Q: What are the sequences?

A: The target is a DUF167 domain-containing protein from Sulfurimonas sp., possibly just one domain of it: MKAKNLKHLFYEWQGDILVLNILGTPAAKRDVVGKVKGNQLKVSVKAQPVAGRATDYMVAFLAKEFGIKISDFEVVYGRESIHKQLRIKAPKKLPKEIKYE

The starting design is a 79-residue helical minibinder: SKLSLKELKKLVKKAVKKYAEEDDEEIASDQADYIVDILKGLATGKGLKEAKKKFKNLKDEYGDDFYNALKEIYKLYVQ

Predicted complex (target, then binder):
Amino acid sequence: MKAKNLKHLFYEWQGDILVLNILGTPAAKRDVVGKVKGNQLKVSVKAQPVAGRATDYMVAFLAKEFGIKISDFEVVYGRESIHKQLRIKAPKKLPKEIKYE
Amino acid sequence: SKLSLKELKKLVKKAVKKYAEEDDEEIASDQADYIVDILKGLATGKGLKEAKKKFKNLKDEYGDDFYNALKEIYKLYVQ
């Protein structure tokens, strides 16, 4: 089955799993869930981009923001890139830009 | 050096906007400051090991086009 034209949204629900496209900014001044840019949610973190450590830090930050455990996250791709995709199991809190489906 | 620090930051910020796809002026400026500090470390040798590691991490995180742009800016800075 070929992918649908879902590239216009930065997120998608697959059951209770939120699939989220992220544009990451490592070594930032603040940990922030930022604005939507195209098909990505901007997220900045203070952690340095060292062998995926910024991504691990970002997952910990987002776990707090979404009210769930780090173990509820999967990095689909981009552990060592600013362009990332995460799978997030049953988030309890969401940024206002994300609607439940 | 062919570039003042102010000119160096301006070029680095432009590269951040283009290759990191950063459209927020404050974030781009802050990222430029971080990268300028790396380039100064490379040029002066002050904290050279850390500067080299951080510079390589930029290649890994942002990709080759950004890294190559920064290398060209660095060449202008140290010449």

Q: What does the site look like?

A: On the target, strand residues L23, T25, K37, K42 and S44 are joined by loops spanning P26 to R30, Q48 to A51 and E80 to I82. The binder meets this surface with an acidic loop and helices 2 and 3. All structures and effects on binding described here are inferred by computation, not observed.

Q: With the starting design as the current lead, what does I27E do? Binder I27, in helix 2, only grazes target T25 and K42.

A: The modelled interaction is essentially unchanged, so the substitution is not kept. E27 packs against target T25 but forms no salt bridge, while binder D23 stops packing against target K37. The gain and loss may cancel.

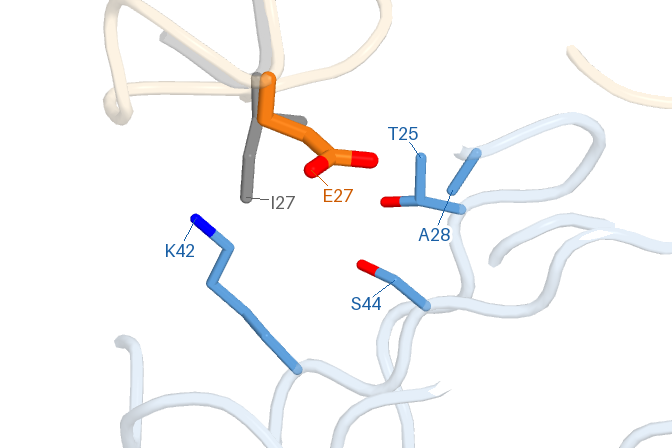
I27E near target T25, K42 and S44, with the old side chain gray, the new one orange and target residues blue. Only one of the repeated predictions is pictured each time, with dashes for its possible hydrogen bonds; the discussion ignores those that don't recur across predictions.

Q: What about Q31H? This helix 2 glutamine rests on target T25 and hydrogen-bonds to the backbone of target P26.

A: It is predicted to diminish binding and is dropped. The mutant has no reliable pose, but a broad imidazole ring may fit poorly so near the target's backbone.

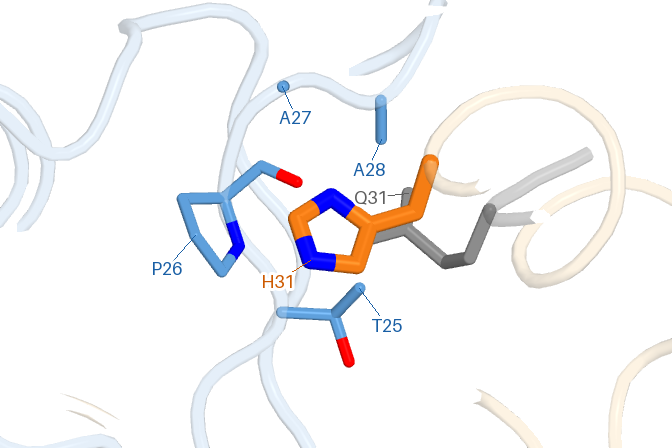
Q31H beside target T25, P26, A27 and A28.

Q: Binder E22, in the acidic loop, forms a salt bridge with target K42. How does E22M fare?

A: The modelled interface deteriorates, and the current lead stays. The mutant's placement is uncertain. Methionine has similar length but no charge, so losing the salt bridge is the likely cost.

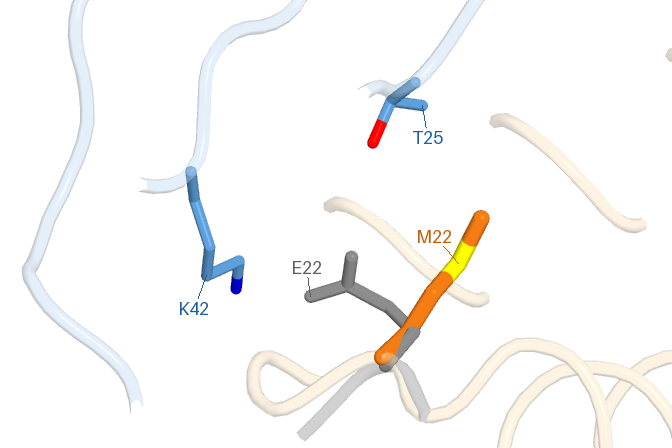
E22M overlaid on the earlier design's pose, near target T25 and K42.

Q: And E22Q+D30Y? Besides E22, this replaces helix 2 residue D30, which packs against target K29 and pairs with its charge.

A: This mutant is less likely to bind, by the model, and is set aside. No convincing arrangement emerges. Both substitutions remove an acid facing a lysine, so either could be responsible.

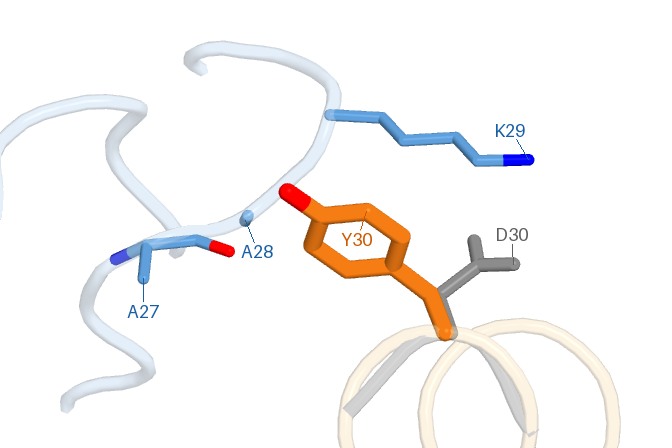
D30Y overlaid on the earlier design's pose, near target A27, A28 and K29.

Q: What happens with D24Y+E26Q? Binder loop residue D24 brushes target K42, and helix 2 residue E26 brushes target R30.

A: The modelled interaction gets weaker, so neither is kept. The binder cannot be placed with confidence. Even acids with little direct contact may help attract this basic patch, although the tyrosine's bulk could also matter.

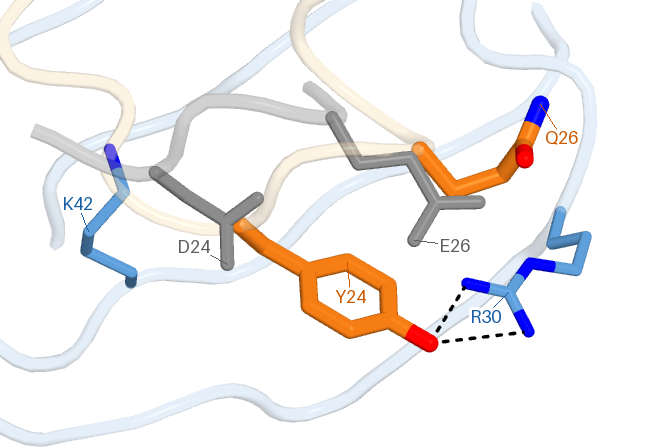
D24Y+E26Q with target R30 and K42.

Q: What does D30L do by itself, at the salt bridge with target K29?

A: Predicted binding diminishes, and D30 stays. There is no trustworthy pose to inspect. Leucine could lie along the lysine's carbon chain but cannot pair with its amine, which suggests that charge matters here.

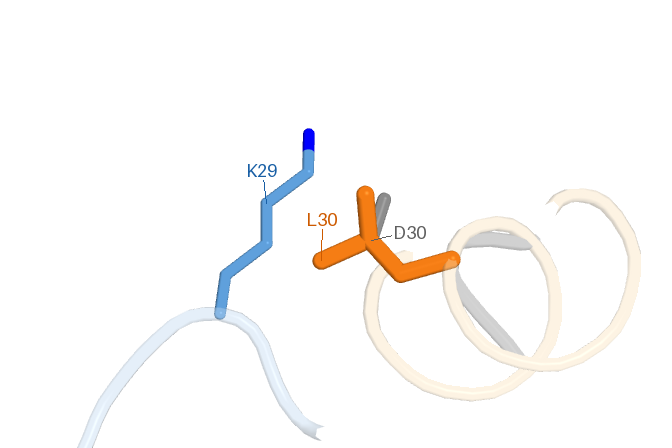
D30L overlaid on the earlier design's pose, beside target K29.

Q: How about D24E+E61D? Binder D24 is marginal, but helix 3 residue E61 packs against target P26, P49 and S81, salt-bridges to target K84, and shares a backbone hydrogen bond with target I82.

A: The modelled interface deteriorates, so the pair is discarded. Its geometry is unresolved. Both charges survive, pointing to side-chain length or backbone preference; aspartate, for instance, suits helices less well than glutamate.

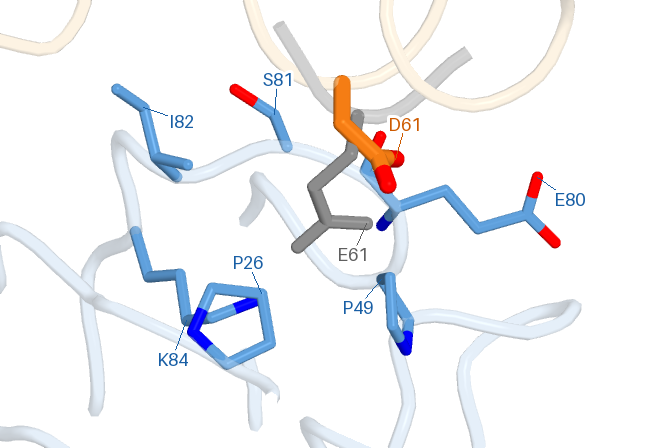
E61D among target P26, P49, E80, S81, I82 and K84.

Q: What of E22Y+Y34S? Binder E22 pairs with target K42, while Y34, in helix 2, lies against target A27 and Q48 and hydrogen-bonds to the latter.

A: The model makes binding less likely, and the current lead stands. No dependable pose results. Losing an acid and losing a broad aromatic surface are both plausible causes, and this mutant cannot separate them.

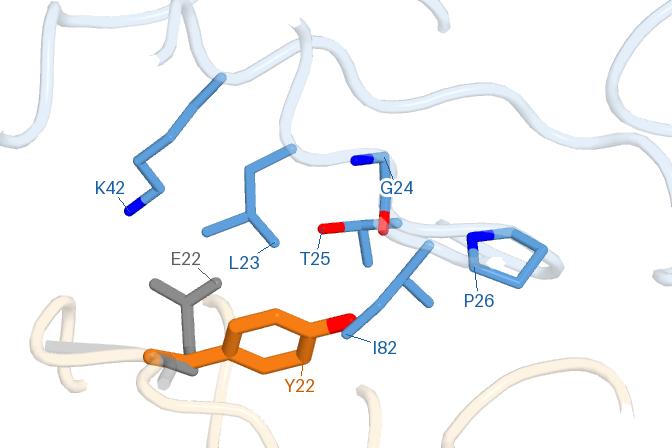
E22Y overlaid on the earlier design's pose, near target L23, T25, K42 and I82.

Q: And N57H+E61K? Binder N57, in helix 3, leans on target P49 and V50, and E61 holds the salt bridge to target K84.

A: Together they are predicted to diminish binding and are not retained. The docking is unclear. Lysine might repel target K84, or histidine might crowd the loop at target P49.

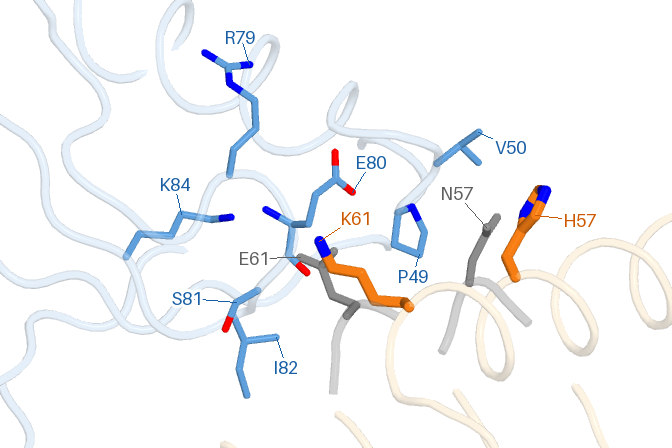
N57H+E61K near target P49, V50, E80, I82 and K84.

Q: What does D60N+E61A do? Binder D60, in helix 3, just reaches target E80, and E61 contacts target P26, P49, S81, I82 and K84.

A: The modelled interface improves, and this mutant becomes the current lead. N60 lightly touches target E80 and S81. A61 gives up the packing and salt bridge but keeps the backbone hydrogen bond to target I82, so glutamate is evidently dispensable in this combination. Asparagine may relieve repulsion from target E80, and small, helix-friendly alanine may ease the backbone's approach. Neither can take the credit alone.

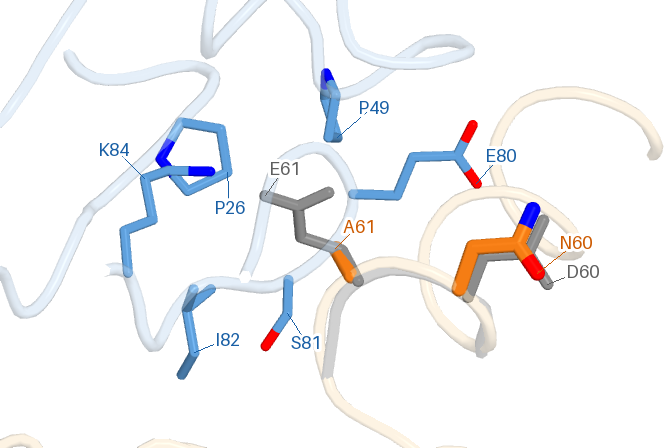
D60N+E61A near target P26, P49, E80, S81, I82 and K84.

Q: How does E22Y+D23W fare? Both binder loop acids start out paired with target K42, and D23 also packs against target K37.

A: The modelled interaction gets much weaker, and both acids stay. The mutant finds no credible pose. Bulky aromatics probably strip the loop of its attraction to the lysines and may obstruct it too.

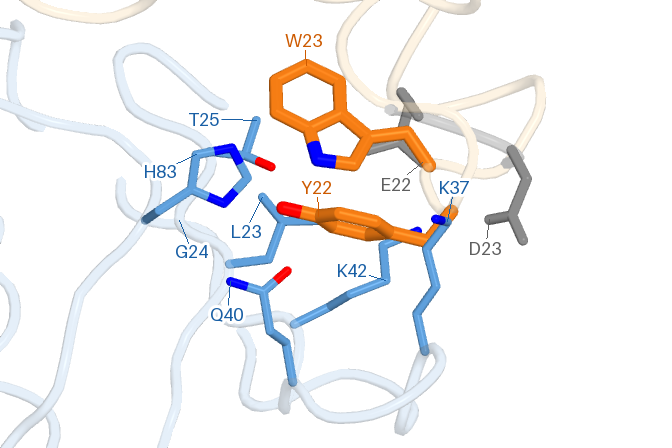
E22Y+D23W overlaid on the earlier design's pose, near target T25, K37, Q40 and K42.

Q: What about G41S+N57S? Binder G41, in helix 2, has no lasting target contact, while N57 sits against target P49 and V50.

A: The pair is predicted to boost binding and joins the current lead. S41 remains off the interface, and S57 packs against target V50. Binder Y34 gains packing with target P49, binder K53 reaches target V50, and binder N60 hydrogen-bonds to target E80. Binder D23's packing on target K37 and Y34's hydrogen bond to target Q48 disappear. A smaller residue 57 may let the binder settle differently, though replacing glycine could also steady helix 2.

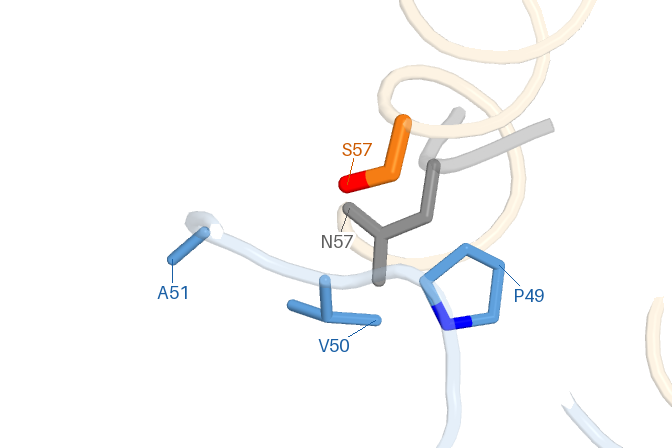
N57S beside target P49, V50 and A51.

Q: What does I27E do in this background, where binder I27 only skims target T25?

A: Here the modelled interaction gets stronger, and the substitution is carried forward. E27 packs against target T25, salt-bridges to target K42 and hydrogen-bonds to target S44. Binder D23 switches its salt bridge from target K42 to K37, and binder E22 gains a hydrogen bond to target T25, though binder K53 and S57 lose their packing on target V50. The intervening substitutions may have positioned the glutamate to reach polar partners it missed before.

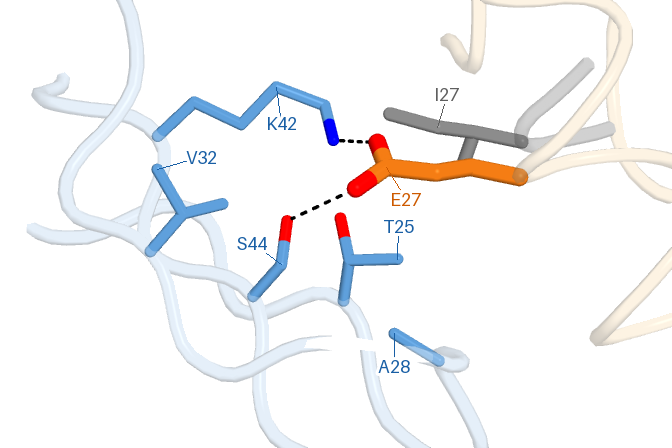
I27E with target T25, A28, V32, K42 and S44.

Q: And N68D, at a helix 4 position with no consistent target contact?

A: Predicted binding holds level, so N68 stays. The aspartate finds no partner either, suggesting that extra negative charge does little away from the site.

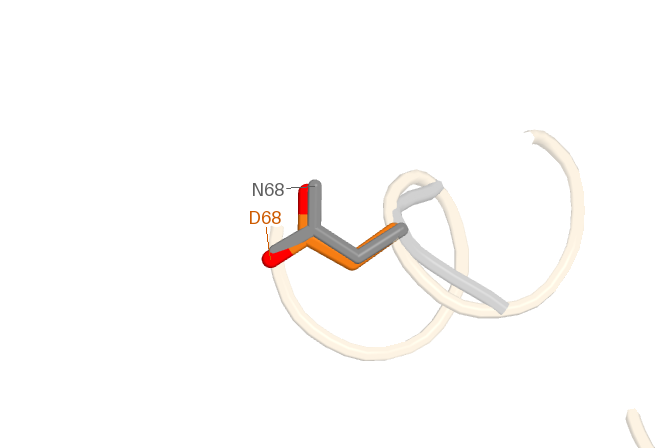
N68D, with no target residue close enough to draw.

Q: What happens with Q31P+N60P? Binder Q31 now just packs against target T25, and N60 hydrogen-bonds to target E80.

A: The modelled interface neither improves nor deteriorates appreciably, and the current lead is retained. P31 still rests on target T25, while P60 only grazes target E80 and S81. Binder E27 loses its contacts with target T25 and S44, but binder E22, D30 and K53 gain packing on target T25, A28 and V50, respectively. These shifts may balance out. Proline often disrupts helices, yet its compact ring may fit at 31 where histidine seemingly does not.

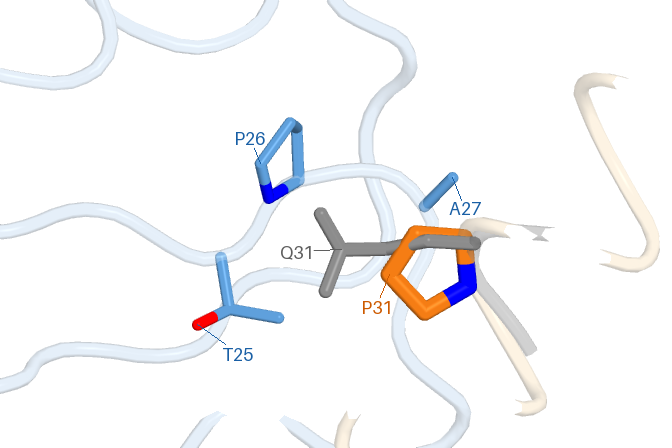
Q31P beside target T25, P26 and A27.

Q: How about E27I+S57D? Binder E27 engages target T25, K42 and S44, while S57 lightly touches target P49, V50 and A51.

A: This mutant is far less likely to bind, by the model, and is dropped. I27 hardly reaches target T25 and K42, and D57 packs against target P49 and V50. Binder D23 returns from target K37 to K42, and binder Q31 regains its hydrogen bond to target P26. Binder E22 loses its bond to target T25, and binder Y34 comes off target P49. Undoing the glutamate's polar network probably hurts, and a charge against a nonpolar loop may add to the cost.

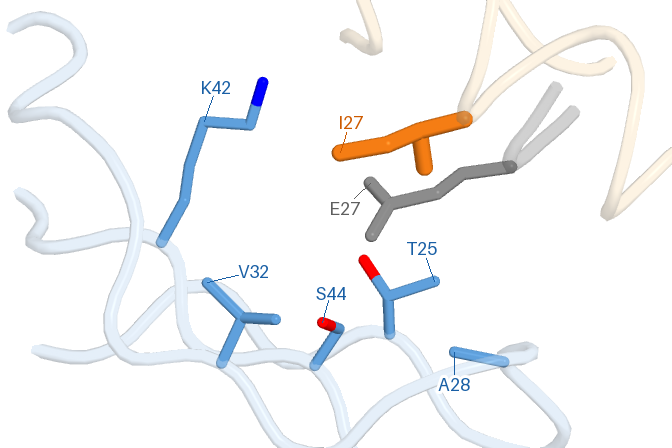
E27I with target T25, A28, V32, K42 and S44.

Q: What of A20V? This helix 1 alanine is in faint contact with target L23 and I82.

A: The modelled interaction stays about the same, and A20 is kept. Valine merely grazes target I82, so its added bulk apparently fills nothing useful.

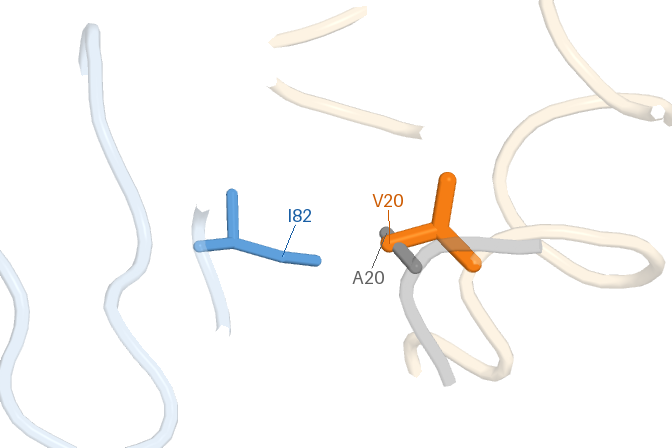
A20V near target I82.

Q: What does I38V do? Binder I38, in helix 2, makes no stable contact with the target.

A: It is predicted to boost binding and enters the current lead. V38 also stays off the target, but binder K53 regains packing against target V50. Removing a methyl group might adjust how the helices sit together, though the contacts do not establish why it helps.

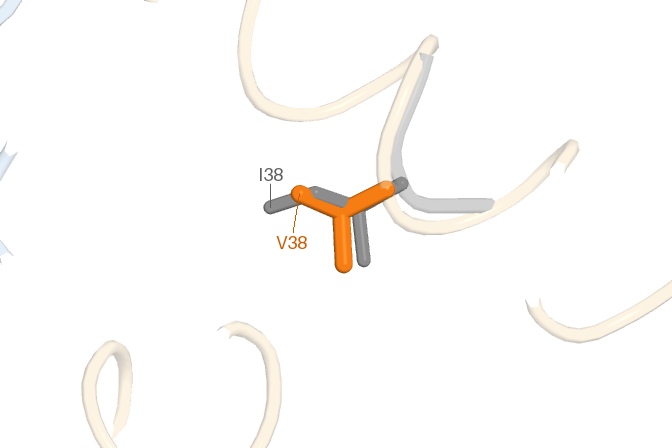
I38V, with no target residue near enough to show.

Q: Which design comes out best overall?

A: The one carrying I27E+I38V+G41S+N57S+D60N+E61A. It has a confidently modelled interface and is predicted to bind far better than the start.

Its sequence is: SKLSLKELKKLVKKAVKKYAEEDDEEEASDQADYIVDVLKSLATGKGLKEAKKKFKSLKNAYGDDFYNALKEIYKLYVQ

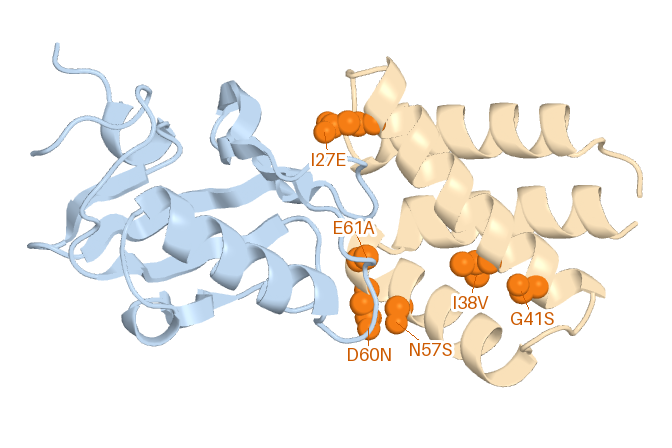
The final complex, with the target pale blue, the binder pale orange and side chains that differ from the start as orange spheres.

Q: So what does this target want from a binder?

A: The predictions favor acids placed against its basic residues: binder E22 and E27 at target K42, D23 at target K37, D30 at target K29 and E26 at target R30. Binder E27 also bonds to target S44, and its benefit depends on the surrounding design.

Packing comes from binder Q31 on target T25, Y34 on target A27, Q48 and P49, K53 on target V50, and Y62 on target I82. Along helix 3, the predictions favor modest, uncharged side chains: S57, N60 bonding to target E80, and A61, whose backbone bonds to target E80 and I82. The evidence for these comes from paired substitutions. Away from the interface, valine is favored over isoleucine at 38.

The predictions argue against hydrophobic replacements for the acids at 22, 23 and 30, and against histidine at 31. Less certainly, they also disfavor histidine or aspartate at 57 and lysine or aspartate at 61.